User: What surface does the binder cover? The target is a YARHG domain-containing protein from Hyphomicrobiales, and the binder is a nanobody.

Target: MRSRNVLMLMGFLGAAGASLAMSAPAYAGVCSDLWVQRNAIYKANGYCFKTSKAINYFGNAGCLYDNAATMPMSGADKSRVLAIKKRERQLGCL

Starting nanobody: DVQLQESGGGLVQAGGSLRLSCAASGSLSDFIAVGWWRQAPGKEREFVARITIFGSTLLADSVKGRFTISIDSAENTLALQMNRLKPEDTAVYYCFALNKDLYWGQGTQVTVSS

Co-folded model of the target and the binder:
């Protein structure tokens, strides 16, 4: 039984302007996690990464699509990418 | 290091069904995506279906509504249920598993006679 709620429960800190007060190490960790989650969806759909960071992390073995905008993705995957991007923007990761 | 073995191919008449299986030497939950491609004689290999570690599925338009992809966690096998088969579905079917690297099975022949 693996739950990721333990650190993300900071979101229930509504009283003090809450999740805006995250420390730098926790903030950097969250942005890195979101970056991994979003690009894992691209990797799973056959994206050919262009940055050295993504290539080093995920590899390009067997990639099929050079353009994320035209890469075939399910509606569920598209929605998940949008949700992750929204969180990245809210946290200032992007 | 990762080995994939397909089974369940064979000869079937048009309108019939087959269920393909793919067994992996490691846990399928270790891959970000698993799925199927096929190659008909004289044609390029084409995408059939995949399922991601996030549970989302994608099927090629040519098989939507007829094929279903699933993972059996208890058996650690990837399955492709193929219904209402057509002669155009005749091909060698290859399973794949993707992490940093891409692994392919050796393929199983599916032949649909009219």
């Amino acid at each position: 039984m693996r739950s990721r709620n333990v650190l993300m429960l900071m979101g229930f800190l509504g009283a003090a302007g809450a999740s805006l007060a995250m420390s730098a190490p926790a903030y950097a960790g969250v942005c890195s996690d979101l970056w991994v989650q979003r690009n894992a969806i691209y990797k799973a759909n056959g994206y050919c990464f262009k940055t050295s960071k993504a290539i080093n992390y995920f590899g390009n073995a067997g990639c099929l699509y050079d353009n994320a905008a035209t890469m075939p993705m399910s509606g569920a995957d598209k929605s998940r990418v949008l949700a992750i991007k929204k969180r990245e923007r809210q946290l200032g990761c992007l | 290091d990762v080995q994939l073995q397909e089974s369940g191919g064979g000869l079937v008449q048009a309108g019939g069904s087959l269920r393909l299986s793919c067994a992996a030497s490691g846990s399928l939950s270790d891959f970000i995506a698993v799925g199927w491609w096929r190659q008909a004689p004289g044609k390029e290999r084409e995408f059939v279906a995949r399922i991601t570690i996030f549970g989302s599925t994608l099927l090629a338009d040519s098989v939507k509504g007829r094929f279903t992809i699933s993972i059996d966690s208890a058996e650690n096998t990837l399955a492709l249920q193929m219904n209402r088969l057509k002669p155009e579905d005749t091909a060698v079917y290859y399973c794949f598993a993707l992490n940093k690297d891409l692994y392919w099975g050796q393929g199983t022949q599916v032949t649909v006679s009219s």

Model: It covers a patch of helices and adjoining loops. The target's Ala40, Ile41 and Ala44 offer nonpolar surface, bordered by Lys43, Asp77 and Arg80. Numbering runs sequentially along each chain, not by an antibody scheme. Every structure and binding effect here is computed rather than measured.

User: Each candidate edits the incumbent, the best nanobody so far. What about valine in place of Ile32 and isoleucine in place of Leu102?

Model: That is a predicted loss, with no reliable pose. In CDR1, Ile32 rests on target Ala40, Lys43 and Ala44, while CDR3's Leu102 only grazes the target. Valine may be too short to fill that space.

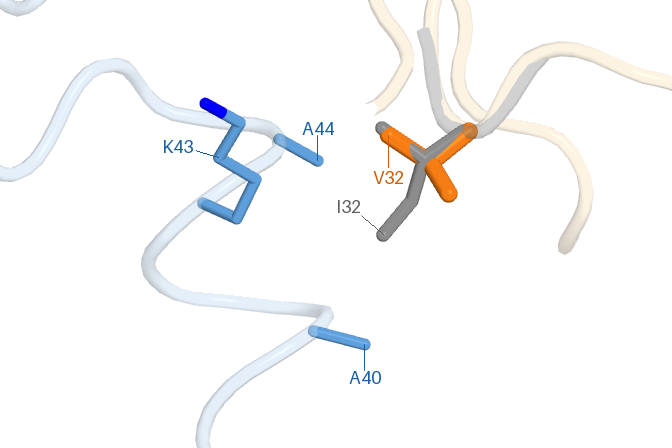
Valine in place of Ile32, overlaid on the incumbent's pose near target Ala40, Lys43 and Ala44, with old side chains gray, new ones orange and target residues blue. Only one of the repeated predictions is pictured each time, with dashes for its possible hydrogen bonds; some don't hold up in repeat predictions, and the text doesn't count them.

User: Leucine in place of Ile32, with tryptophan in place of Phe54?

Model: A large predicted gain, making this the incumbent. In CDR2, Trp54 keeps phenylalanine's contacts with target Ala40, Ile41 and Arg80, adds Ala44 and hydrogen-bonds to Asp77, plausibly helped by its larger ring and NH group. The pose shifts, and Leu32 lies against target Lys43 and Phe58. Either edit could be responsible.

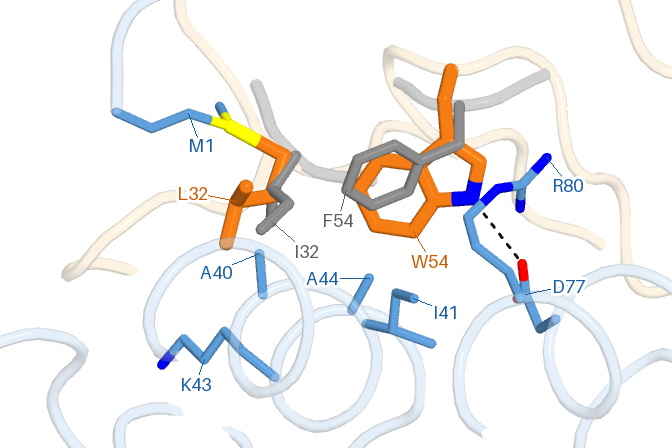
Tryptophan in place of Phe54 and leucine in place of Ile32, near target Ala40, Ile41, Lys43 and Asp77.

User: Valine in place of Phe31 and isoleucine in place of Ser56?

Model: These are predicted to weaken binding sharply, leaving the pose uncertain. Phe31 has no stable contact, but Ser56 hydrogen-bonds to target Ser74 and Asp77, which isoleucine's side chain cannot do.

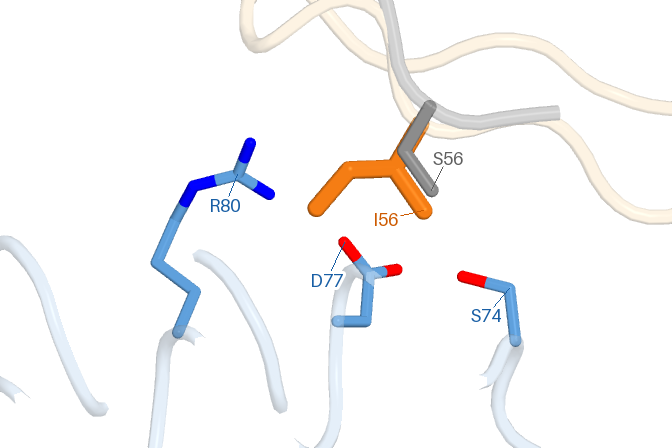
Isoleucine in place of Ser56, overlaid on the incumbent's pose near target Ser74, Asp77 and Arg80.

User: Isoleucine in place of Leu32 and threonine in place of Trp54?

Model: The predicted loss is large, and no dependable pose emerges. Threonine probably cannot span the surface tryptophan covers, from target Ala40 to Arg80, though the accompanying edit may contribute.

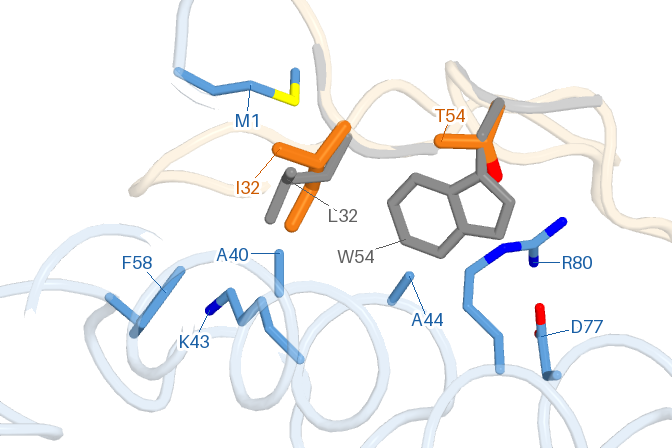
Threonine in place of Trp54 and isoleucine in place of Leu32, overlaid on the incumbent's pose near target Ala40, Phe58 and Arg80.

User: Asparagine in place of Ser29 and alanine in place of Leu102?

Model: Binding is predicted to weaken. Position 29 loses a marginal touch on target Ser3, and Ala102 meets target Ala61 where leucine met Gly62. The smaller side chain may cover this loop less well.

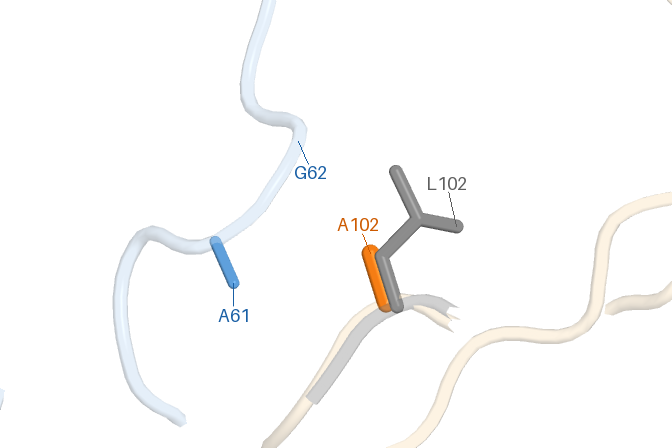
Alanine in place of Leu102, near target Ala61 and Gly62.

User: Threonine in place of Ser29 and tryptophan in place of Asn99?

Model: This gives a predicted loss. Thr29 has no lasting contact. Unlike the barely engaged asparagine, Trp99 sits against target Phe58 and hydrogen-bonds through its backbone to Lys43, while the binder's Lys100 leaves target Gly59. These contacts do not clearly explain the result.

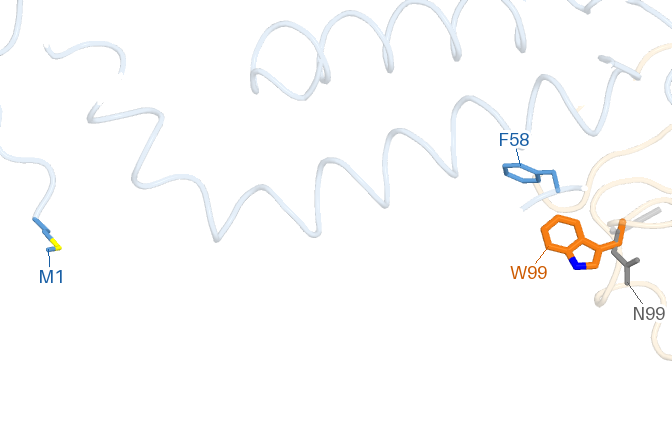
Tryptophan in place of Asn99, near target Met1 and Phe58.

User: Lysine in place of Ser56 and phenylalanine in place of Leu98?

Model: A large predicted loss, without a trustworthy pose. Lysine replaces serine's hydrogen-bonding hydroxyl with a positive charge near target Arg80, and phenylalanine may crowd target Lys43, where Leu98 rests.

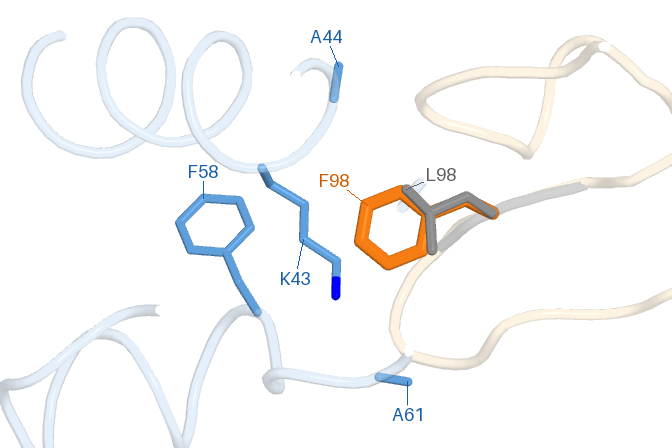
Phenylalanine in place of Leu98, overlaid on the incumbent's pose near target Lys43, Ala44 and Phe58.

User: Glycine in place of Asp30 and tryptophan in place of Leu32?

Model: The pair is predicted to weaken binding greatly, and the pose is unresolved. Asp30 only brushes the target's N-terminus. Tryptophan may not fit leucine's space beside target Lys43 and Phe58, and glycine could loosen CDR1.

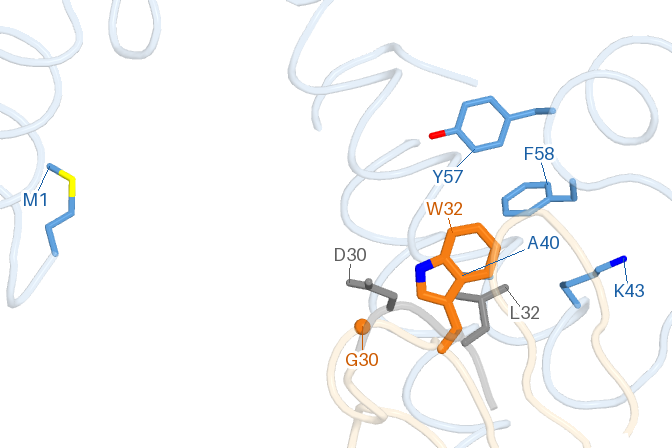
Tryptophan in place of Leu32 and glycine in place of Asp30, near target Met1, Lys43 and Phe58.

User: Aspartate in place of Ser56 and arginine in place of Lys100?

Model: These are predicted to strengthen binding greatly, and both carry forward. Asp56 keeps the hydrogen bond to target Ser74 and adds a salt bridge to Arg80, despite the like charge of nearby Asp77. Arg100 retains lysine's bond to the target's Asn56 backbone and adds bonds to the Tyr57 backbone and, through its own backbone, to Lys43. Arginine's branched tip suits backbone carbonyls, but the credit cannot be divided.

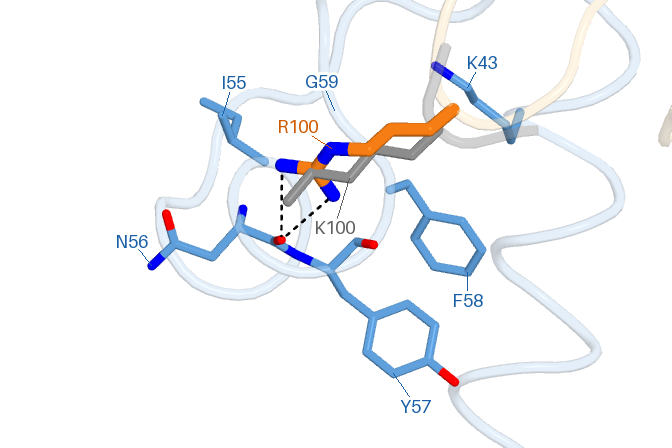
Arginine in place of Lys100, near target Lys43, Asn56, Tyr57 and Phe58.

User: Isoleucine in place of Asp56 and phenylalanine in place of Leu58?

Model: The result is a large predicted loss. Ile56 touches target Ala76 and Asp77 but gives up the bonds to Ser74 and Arg80. The binder's Phe58 keeps target Pro72 and Met73 but loses Ser74, and its Arg50 and Trp54 lose their bonds to target Asp77. Nonpolar bulk seems to disrupt this polar network.

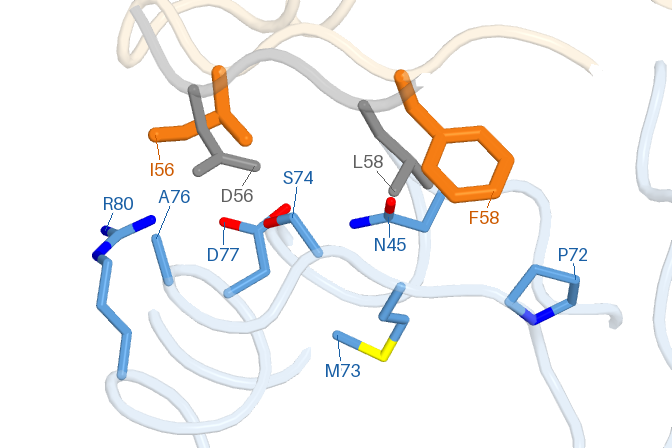
Isoleucine in place of Asp56 and phenylalanine in place of Leu58, near target Pro72, Ser74, Asp77 and Arg80.

User: Isoleucine in place of Leu32 and lysine in place of Leu102?

Model: The candidate is predicted to weaken binding. Ile32 keeps leucine's contacts and adds target Phe58, but Lys102 merely skims the loop where leucine lay against target Gly62 and Leu64. That lost packing may be the cost.

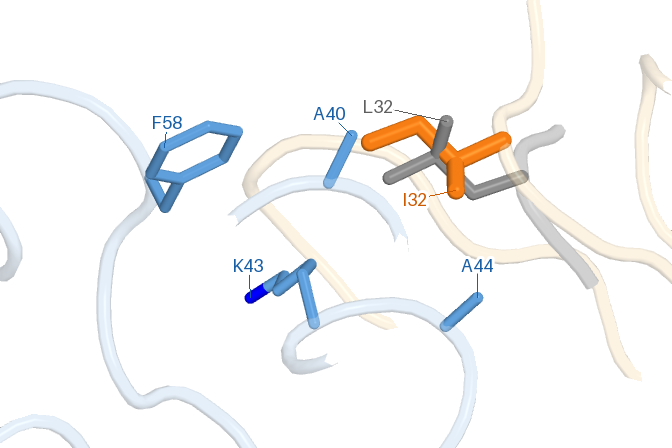
Isoleucine in place of Leu32, near target Lys43, Ala44 and Phe58.

User: Isoleucine in place of Leu98, lysine in place of Arg100 and serine in place of Leu102?

Model: Predicted binding is essentially unchanged, so the incumbent stays. Ile98 loses target Ala44, Lys100 loses the backbone bonds to target Asn56 and Tyr57, and the binder's Asp56 loses its salt bridge. Ser102 hydrogen-bonds to the backbone of target Ala61 and Gly62, perhaps compensating.

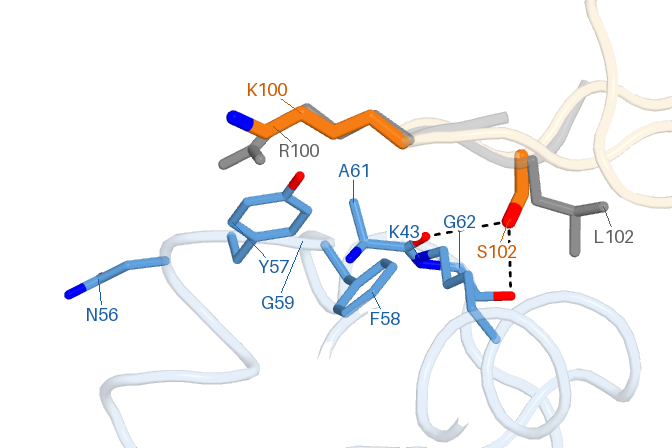
Lysine in place of Arg100 and serine in place of Leu102, near target Asn56, Tyr57, Ala61 and Gly62.

User: Methionine in place of Phe31, methionine in place of Thr52 and arginine in place of Asp101?

Model: A predicted gain, and all three enter the incumbent. Position 31 still has no stable contact. Met52 spreads over target Ala40, Ile41 and Ala44, where threonine hardly reached. Arg101 bonds to the target's Asn56 backbone and lies against Phe58, whereas aspartate only grazed Ala61. Both longer side chains plausibly help, though the pose also shifts, moving Leu32 onto target Ala40.

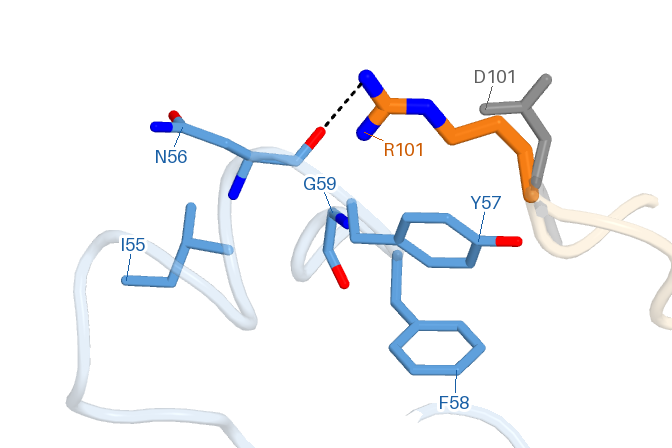
Arginine in place of Asp101, with the old binder overlaid on the new pose, near target Asn56, Tyr57 and Phe58.

User: Proline in place of Arg50 and glutamate in place of Asp56?

Model: Binding is predicted to weaken severely, with no settled pose. Proline removes Arg50's hydrogen bond to target Asn45 and salt bridge to Asp77, and may distort the strand. Glutamate keeps the charge but may overreach.

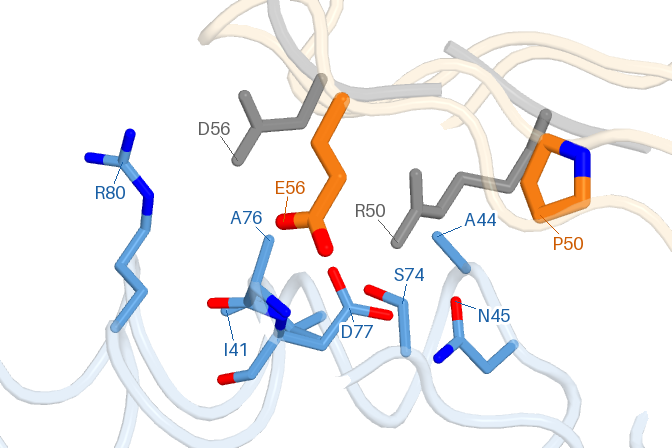
Proline in place of Arg50 and glutamate in place of Asp56, overlaid on the incumbent's pose near target Asn45, Asp77 and Arg80.

User: Glutamate in place of Arg50, glutamine in place of Asp56 and aspartate in place of Arg100?

Model: Together they bring a large predicted loss and no credible pose. Glu50 would likely repel target Asp77, Gln56 cannot form a salt bridge with target Arg80, and Asp100 cannot donate arginine's hydrogen bonds.

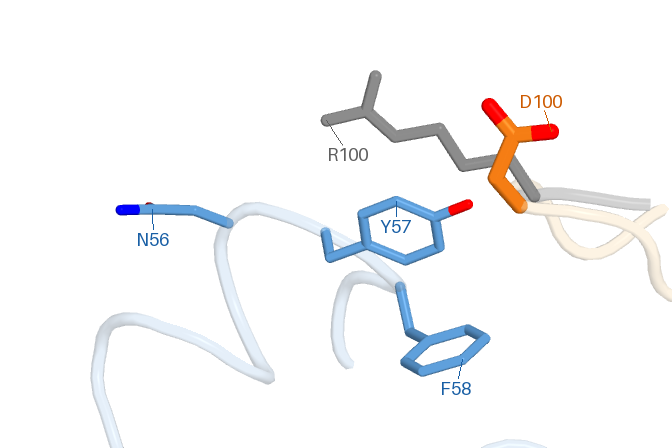
Aspartate in place of Arg100, overlaid on the incumbent's pose near target Asn56, Tyr57 and Phe58.

User: Isoleucine in place of Trp54 and asparagine in place of Arg101?

Model: The predicted loss is steep, and the pose is indeterminate. Trp54 covers target Gln37, Ile41 and Arg80, while Arg101 reaches target Asn56 and Phe58. Both replacements may be too short.

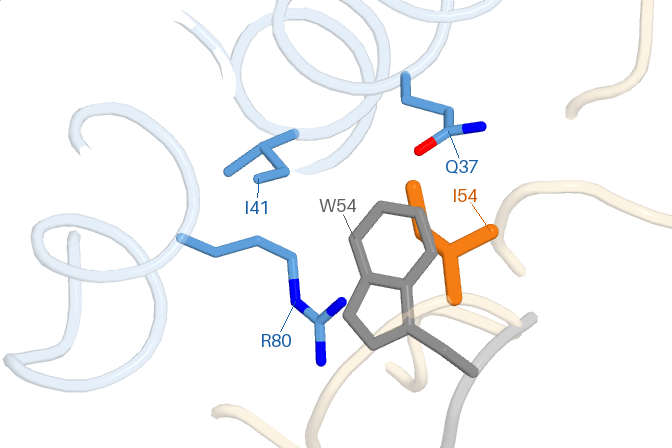
Isoleucine in place of Trp54, overlaid on the incumbent's pose near target Gln37, Ile41 and Arg80.

User: Phenylalanine in place of Trp54, serine in place of Asp56 and aspartate in place of Arg101?

Model: Restoring these starting residues is predicted to weaken binding greatly, with no reliable pose. It shrinks the ring against target Ile41 and removes the side chains that bond to target Arg80 and Asn56. Their separate effects remain unknown.

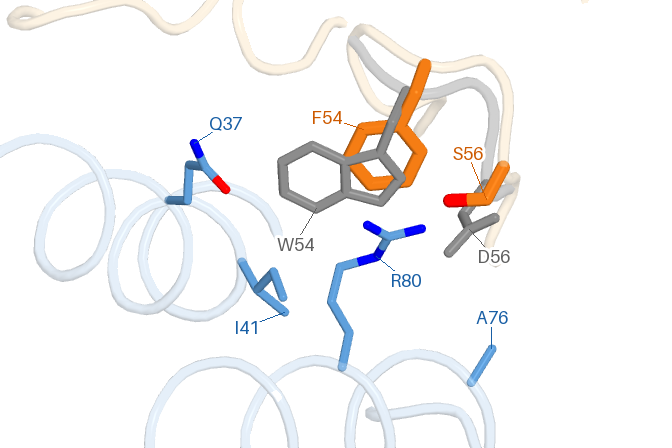
Phenylalanine in place of Trp54 and serine in place of Asp56, overlaid on the incumbent's pose near target Gln37, Ile41 and Arg80.

User: Which design comes out best, and what does this target want?

Model: The best carries Met31, Leu32, Met52, Trp54, Asp56, Arg100 and Arg101, with a confidently modelled interface and a large predicted gain over the start.

Final nanobody: DVQLQESGGGLVQAGGSLRLSCAASGSLSDMLAVGWWRQAPGKEREFVARIMIWGDTLLADSVKGRFTISIDSAENTLALQMNRLKPEDTAVYYCFALNRRLYWGQGTQVTVSS

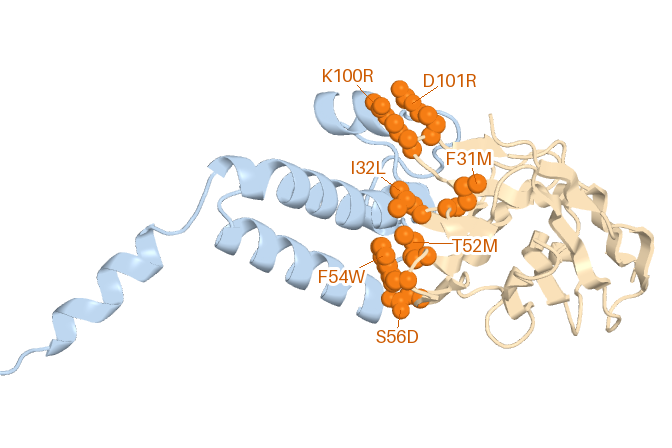
The whole final complex, with the target pale blue, the binder pale orange and side chains that differ from the start as orange spheres.

Although no edit is tested alone, the predictions favor nonpolar cover over target Ala40, Ile41 and Ala44, supplied by leucine at binder position 32, methionine at 52 and tryptophan at 54. Beside this, they favor complementary charges: the binder's Arg50 for target Asp77, and its Asp56 for target Arg80. In CDR3, they favor long hydrogen-bond donors at 100 and 101 for the target backbone around Asn56, with lysine tolerated at 100 in one combination. The binder's Leu58, Leu98 and Leu102 and framework Trp37, Phe47 and Trp104 complete the packing.

The predictions argue against smaller side chains at binder position 54, nonpolar or positive ones at 56, acidic ones at 50, 100 or 101, and aromatic bulk at 32, 58 or 98.